# Shaping a minibinder for a Nitrospirota DUF5666 protein

The starting design is a 93-residue minibinder that rests two strands and a helix against a DUF5666 domain-containing protein from Nitrospirota. All structures and binding effects here come from computer prediction, not laboratory measurement.

Target sequence: MAKNGLRFTTTGLFLLTVLWLCSMASAKDQEPFHVLGTVTSIDAKHIEVKTAKGSVVSLLLTKQVKYKNKGNPKSLDPPAVGDRVIIEASKDEKNKKVIATVVHYSAMRNAPPSR

Starting binder: PPPPSAAELKRIARRAVARGAGRLRDRRQVERMLRDMEDDIDDGARDGGTAYIFLFVARGVMVDAVIQPKTMSRAEIERSFDDAVNRYVAAAQ

Here is the predicted structure of the unmutated complex.
């Protein structure tokens, strides 16, 4: 039932994709690059990151994504909203999509998750 | 020239810390910063050496940097380390 609560469409994607399309139009292979910033939104399929310049970058989360928590290296959990991240990403050249392959963050969530 | 090895990246990192962290009087803090950088270099080398991810936490603020030695010049690598150290030092105050 919470699986399809998708009233949360992100109409903010168009601004970023337009600017990035101009610079990425010639990118064809899946050369890795990095997105640095703070998580503003995350769900099972997308993560949105606000960069230091204030831009919001939306990245796809596939089943192959890896989460690496420096604060708890054994954890496979994703980051939370507000966590600072470094995301290894690749461009899907055919659809101008940005795919997250590894998400690095550092959180001490091994302590009690709720108080 | 070939991209710097993990050992050379550690030397570059140590020099960047020496240049930028001289204002930190707490020797343990400088040592911790360098150890964190060296641990992150070891992690990147273990993951194939194509990208090195640095995360530095100071006063609750994470300072982050990425080094890609196969696509960055030596000068760019040094500048990236200097920038990361400077941000860490600013956050540690």
């Amino acid at each position: 039932m919470a699986k399809n609560g998708l009233r949360f469409t992100t109409t903010g994607l168009f601004l970023l994709t337009v600017l990035w399309l101009c610079s990425m139009a010639s990118a064809k292979d899946q050369e890795p690059f990095h997105v640095l910033g703070t998580v503003t939104s995350i769900d099972a399929k997308h993560i949105e990151v606000k960069t230091a310049k204030g831009s919001v970058v939306s990245l796809l989360l596939t089943k192959q994504v890896k989460y690496k928590n420096k604060g708890n290296p054994k954890s496979l959990d994703p980051p939370a909203v507000g966590d600072r991240v470094i995301i290894e990403a690749s461009k899907d050249e055919k659809n101008k999509k940005v795919i997250a392959t590894v998400v690095h963050y550092s959180a001490m969530r091994n302590a009690p998750p709720s108080r | 020239p070939p991209p710097p090895s993990a050992a050379e990246l550690k030397r570059i990192a140590r020099r960047a810390v020496a240049r930028g962290a001289g204002r930190l009087r707490d020797r343990r803090q400088v040592e911790r910063m360098l150890r964190d950088m060296e641990d992150d270099i070891d992690d990147g080398a273990r993951d194939g050496g194509t990208a090195y991810i640095f995360l530095f936490v100071a006063r609750g603020v994470m300072v982050d940097a990425v080094i890609q030695p196969k696509t960055m010049s030596r000068a760019e690598i040094e500048r990236s380390f200097d920038d990361a150290v400077n941000r860490y030092v600013a956050a540690a105050q």

Binder I53 and L55 on the first strand, with D64 and V66 on the second, gather around target I86. Binder M62 lies against target R84 and S106, and binder Q68 against target H34. The binder's D40, D47 and D64 form salt bridges with target K70, K68 and R84, respectively.

Each mutant is made from the running best. Residues belong to the binder unless marked as the target's.

## D64W and V66A

Problem: Do D64W and V66A improve binding to the target?

Solution: No, they make predicted binding worse. D64 pairs with target R84, and V66 covers target H34, L36 and I86. The mutant has no reliable placement, plausibly because tryptophan removes the charge while alanine covers less surface.

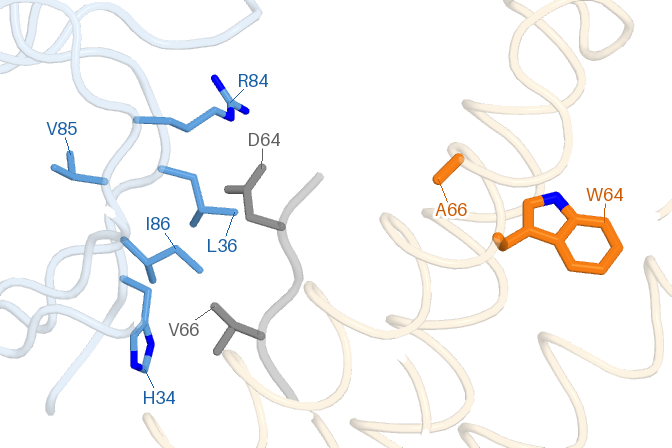
D64W and V66A on the earlier pose near target H34, L36, R84 and I86, with old side chains gray, new ones orange and target residues blue. The close-ups each come from a single predicted structure, whose polar contacts are dashed; the discussion ignores those that don't recur across predictions.

## M62Q and A65Q

Problem: Is the M62Q, A65Q mutant an improvement over the running best?

Solution: No, its predicted binding is on par. M62 leans on target R84 and S106, while A65 only grazes target I86. Glutamine roughly preserves methionine's length, but the mutant's pose is too uncertain to show whether it does the same job. The starting design stays.

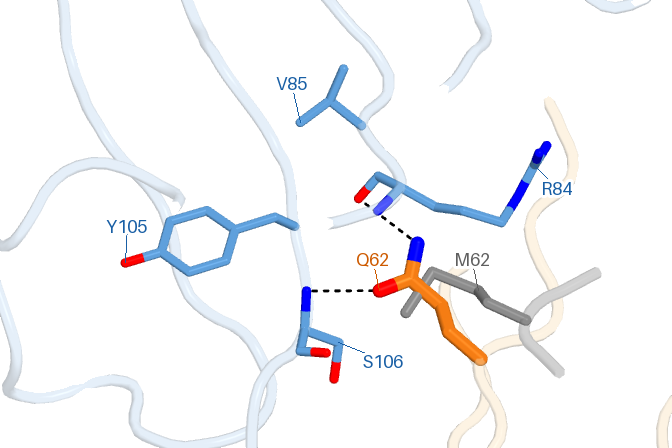
M62Q beside target R84, V85, Y105 and S106.

## A51M and I53A

Problem: If built, would the A51M, I53A mutant beat the running best at binding?

Solution: Probably not; it is predicted to fall short. A51 scarcely reaches target H34, whereas I53 nestles against target H34, I86 and H104. No dependable pose emerges. Trimming isoleucine may leave a gap, though the larger methionine could also contribute.

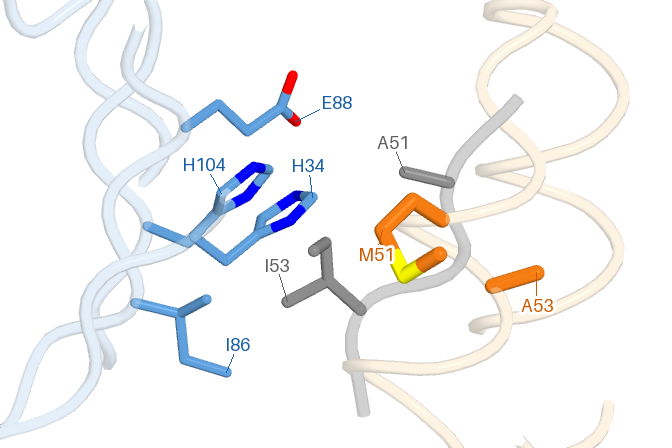
A51M and I53A on the earlier pose, with target H34, I86 and H104.

## D39R and A65S

Problem: Tighter or looser binding after D39R and A65S?

Solution: Tighter, the prediction says, and this becomes the running best. Position 39 has no lasting target contact before or after, and S65 skims target I86 as alanine does. Nearby, however, D40 now presses against target K70, and D43 gains a salt bridge to it. The benefit seems indirect and cannot be assigned to either mutation.

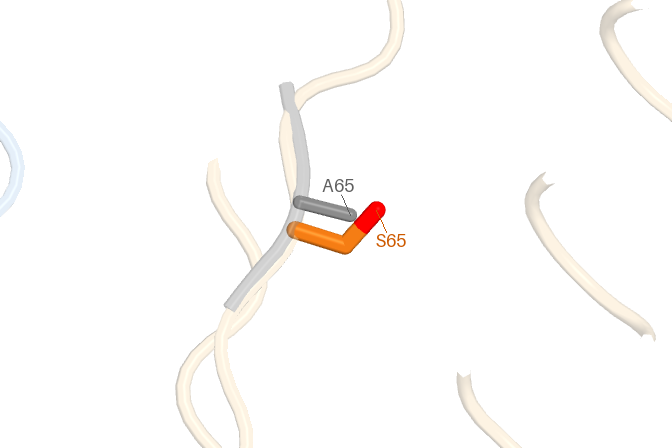
A65S, with no target residue near enough to draw.

## P4L and F56N

Problem: Do P4L and F56N improve binding to the target?

Solution: No, they make predicted binding far worse. Neither P4, in a loop, nor F56, on the first strand, steadily touches the target, and the mutant cannot be placed with confidence. The contacts do not explain this loss.

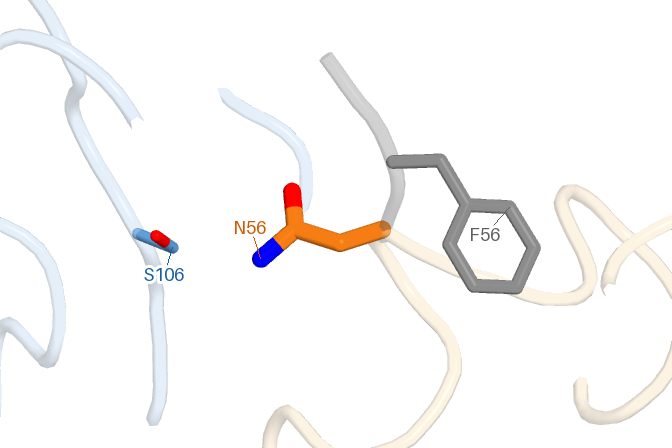
F56N near target S106.

## I53N and M62F

Problem: Is the I53N, M62F mutant an improvement over the running best?

Solution: No, it is a large predicted step backward. I53 sits against target K70, I86 and H104, and M62 against target R84 and S106. The mutant finds no convincing pose. A polar amide may suit the nonpolar patch poorly, or a rigid ring may not fit where flexible methionine does.

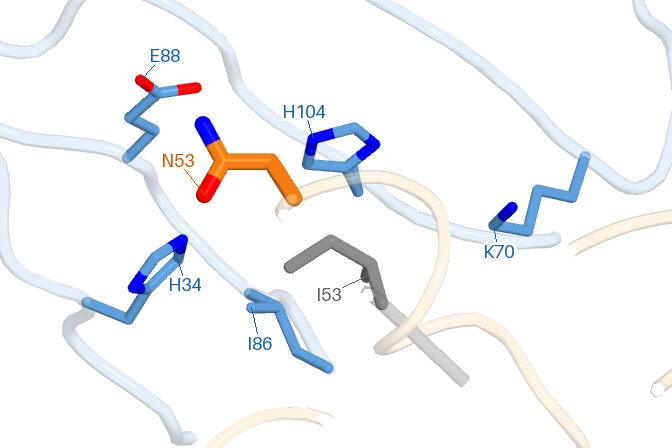
I53N on the earlier pose, with target K70, I86 and H104.

## D47E and F56N

Problem: If built, would the D47E, F56N mutant beat the running best at binding?

Solution: Most likely, yes, by prediction, and both mutations carry forward. E47 keeps the salt bridge to target K68, perhaps reaching it more comfortably with its extra carbon. Position 56 still has no steady contact, so F56N is tolerable here despite its earlier showing with P4L. Target K70 loses its packing with D40 and L55 and its bridge to D43, so contacts alone do not explain the gain.

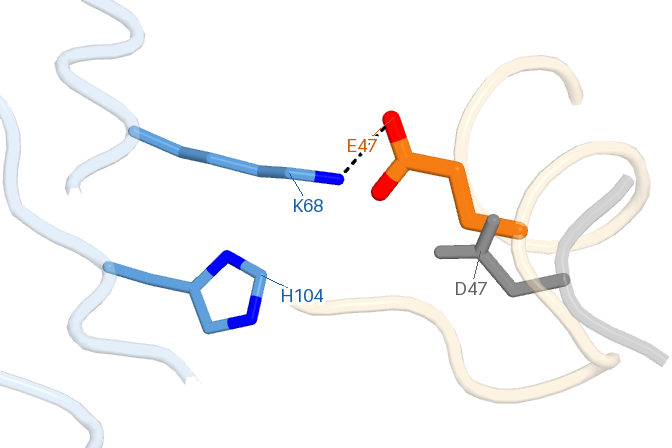
D47E with target K68 and H104.

## E8Q and T50I

Problem: Tighter or looser binding after E8Q and T50I?

Solution: Much looser, as modelled. E8, on the first helix, makes no sustained contact, and loop residue T50 only brushes target H34. With no trustworthy pose for the mutant, the cause remains unclear.

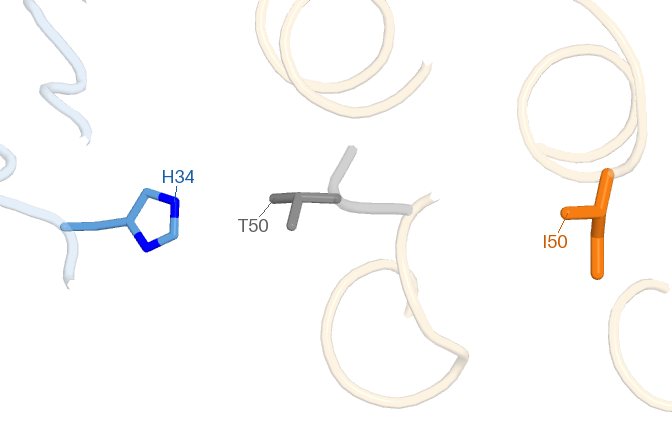
T50I on the earlier pose, beside target H34.

## Y52F and D64N

Problem: Do Y52F and D64N improve binding to the target?

Solution: No, computed binding is far worse. In the running best, Y52 lies against target H34, I86, E88 and H104, much where I53 starts out, suggesting that the strand has shifted. It hydrogen-bonds to target H34 and E88 and has a backbone hydrogen bond with target K70. Phenylalanine lacks its hydroxyl, and asparagine lacks the charge D64 offers target R84. Either loss could explain why the mutant has no settled pose.

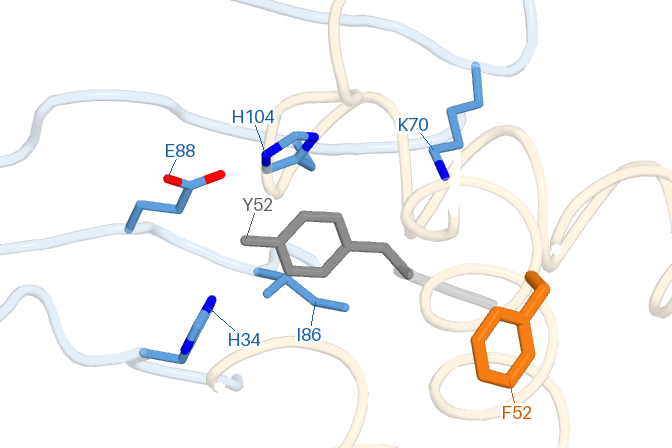
Y52F on the earlier pose, among target H34, I86, E88 and H104.

## E47Q and N56Q

Problem: Is the E47Q, N56Q mutant an improvement over the running best?

Solution: No, it is a major predicted setback. E47 bridges to target K68, while N56 has no regular partner. Glutamine keeps glutamate's shape without its charge, making the lost bridge the likelier cause, although the pose is uncertain and N56Q cannot be excluded.

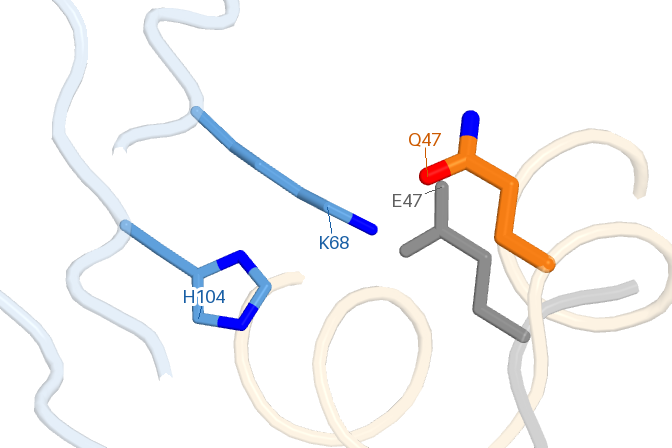
E47Q on the earlier pose, with target K68 and H104.

## D40S and F54S

Problem: If built, would the D40S, F54S mutant beat the running best at binding?

Solution: Probably not; it is expected to fall far short. D40 pairs with target K70, and F54 spreads across target K70, I86, H104, Y105 and S106. Small, neutral serines supply neither charge nor a broad nonpolar face, which may be why no clear binding mode appears.

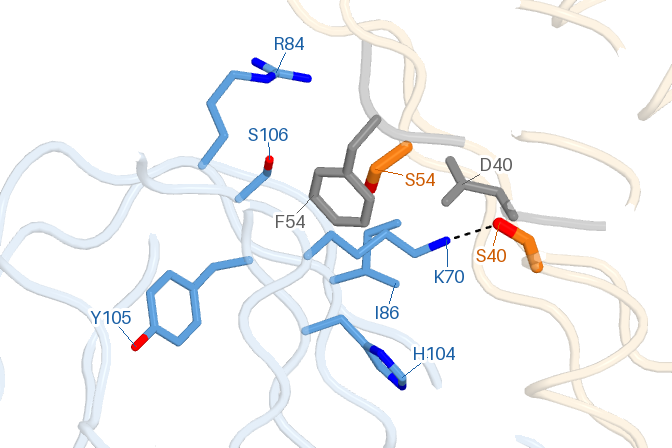
D40S and F54S with target K70, I86, H104, Y105 and S106.

## E47Y and M62H

Problem: Tighter or looser binding after E47Y and M62H?

Solution: Far looser in the prediction. Y47 gives up the bridge to target K68 and finds no steady replacement. H62 keeps methionine's contact with target R84 but loses target S106. D40 packing and the D43 bridge return at target K70, apparently without compensating.

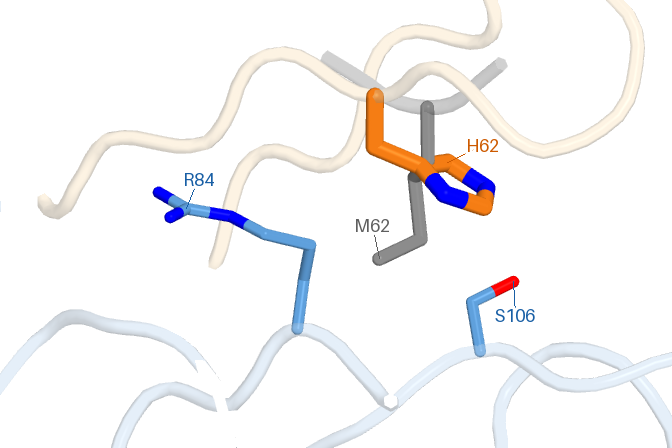
M62H beside target R84 and S106.

## L24V and A51V

Problem: Do L24V and A51V improve binding to the target?

Solution: Yes, predicted binding improves greatly, giving a new running best. Neither position holds a target contact before or after, yet R39 and D40 now settle against target K70, and D43 bridges to it. Valine favors strands, so V51 may steady the segment carrying Y52 and F54, but the loop mutation L24V could matter as much.

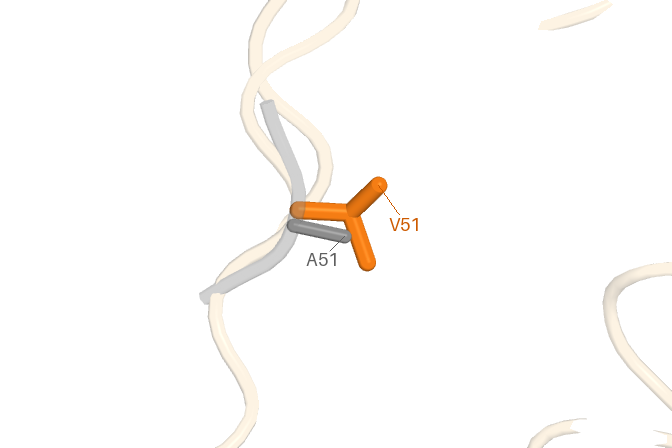
A51V, with no target residue within drawing range.

## A58G and M62D

Problem: Is the A58G, M62D mutant an improvement over the running best?

Solution: No, modelled binding takes a long step backward. D62 still touches target R84 but loses methionine's contact with target S106, and D64 stops packing against that arginine. Aspartate may be too short and polar here. Position 58 stays out of steady contact, though glycine could loosen its strand.

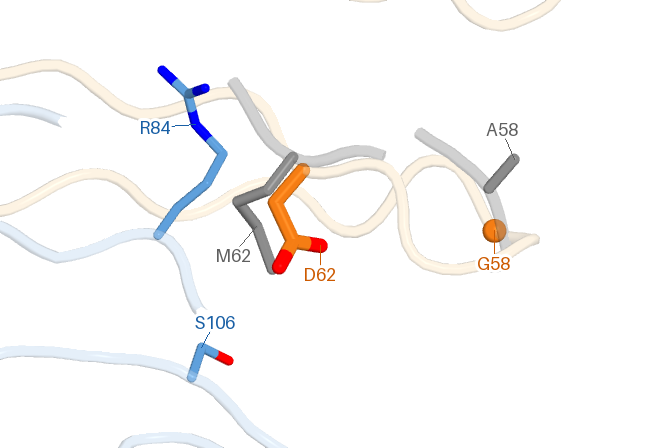
A58G and M62D with target R84 and S106.

## F54D and D64Y

Problem: If built, would the F54D, D64Y mutant beat the running best at binding?

Solution: Probably not; the prediction puts it far behind. F54 covers a patch including target V85, I86 and Y105, where burying an aspartate would probably be costly. Tyrosine cannot reproduce the salt bridge from D64 to target R84. The mutant's placement is unresolved.

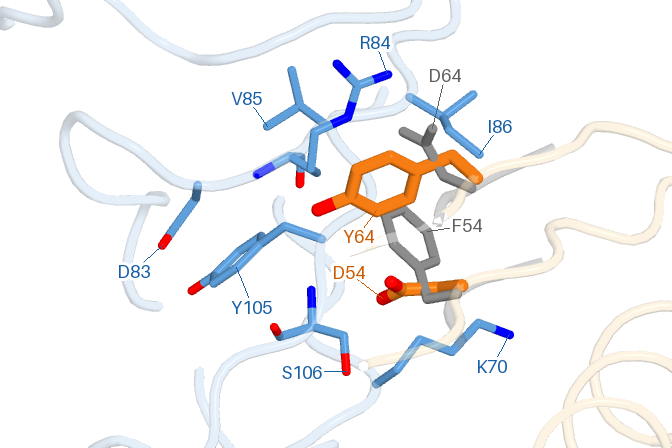
F54D and D64Y on the earlier pose, with target R84, V85, I86 and Y105.

## Y52Q and I53R

Problem: Tighter or looser binding after Y52Q and I53R?

Solution: Much looser, as computed. Y52 combines ring packing with hydrogen bonds to target H34 and E88, while I53 now only grazes target I86. No credible pose results. Glutamine probably cannot replace the ring, and arginine adds positive charge near an already basic surface.

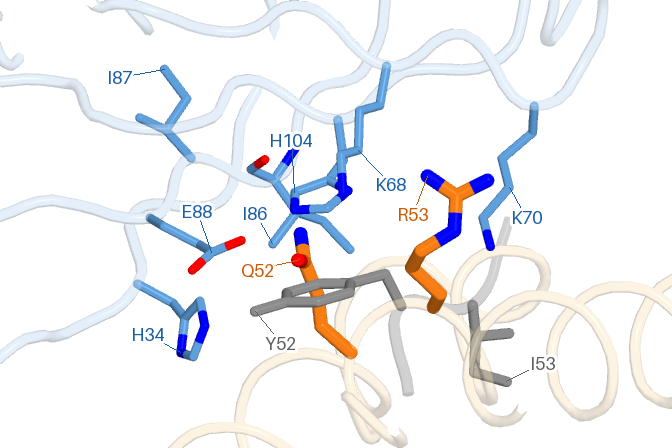
Y52Q and I53R on the earlier pose, with target H34, K70, I86 and E88.

## S65P and Q68D

Problem: Do S65P and Q68D improve binding to the target?

Solution: No, they make expected binding far worse. The faint contacts of S65 with target L36 and I86, and of Q68 with target H34, fade. Packing also disappears between R39 and target K70, M62 and target S106, and D64 and target R84. Proline lacks a backbone amide hydrogen and may distort the second strand, though Q68D could share responsibility.

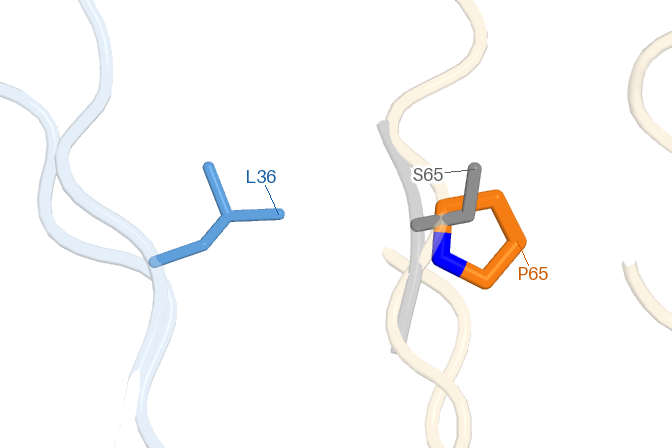
S65P near target L36.

## S80H and A90E

Problem: Is the S80H, A90E mutant an improvement over the running best?

Solution: No, the two are predicted to be on par. Both positions lie on the third helix and engage the target neither before nor after, which fits a neutral result. The running best stands.

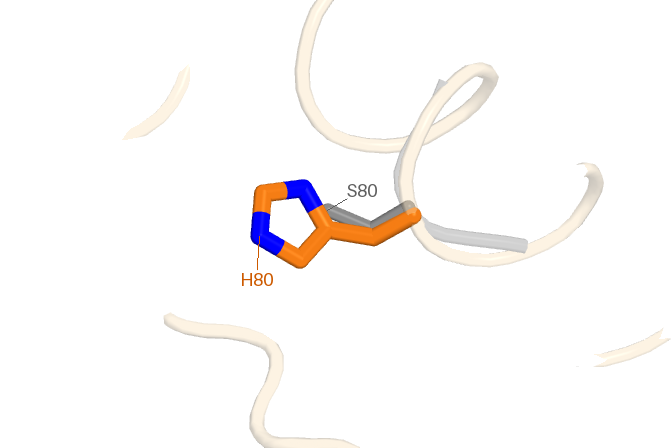
S80H, with no target residue close enough to show.

## The resulting design and the target's preferences

The overall best carries L24V, D39R, D47E, A51V, F56N and A65S. It is predicted to bind far better than the start, with a confidently modelled interface.

Final binder: PPPPSAAELKRIARRAVARGAGRVRDRRQVERMLRDMERDIDDGAREGGTVYIFLNVARGVMVDSVIQPKTMSRAEIERSFDDAVNRYVAAAQ

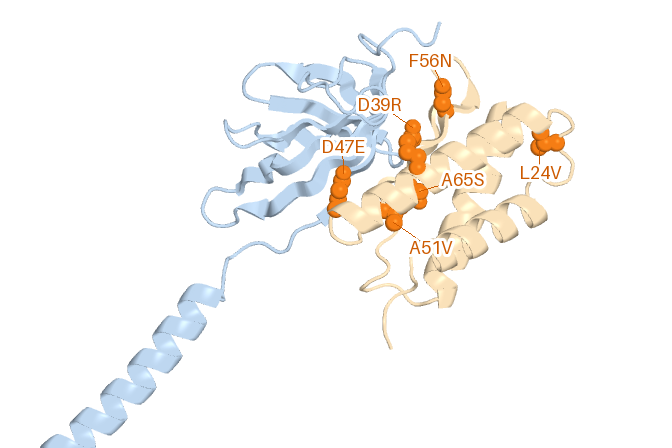
The whole final complex, with the target pale blue, the binder pale orange and side chains that differ from the start as orange spheres.

The predictions favor an aromatic center on the binder: tyrosine at 52 to hydrogen-bond with target H34 and E88, and phenylalanine at 54 to cover the patch around target I86. Beside them, a long, flexible M62 spans target R84 and S106, and nonpolar V66 meets target H34 and L36.

Around that center, they favor acids facing the target's basic residues: D40 and D43 for target K70, E47 for target K68, and D64 for target R84. Positions without direct contacts also deserve attention, since the largest predicted gain comes from such a pair.

The predictions argue against neutralizing the acids at 40, 47 and 64, replacing the central rings with polar side chains, putting aspartate or a ring at 62, and introducing proline or glycine into the strands. Because the mutations come in pairs, each of these individual preferences remains an inference.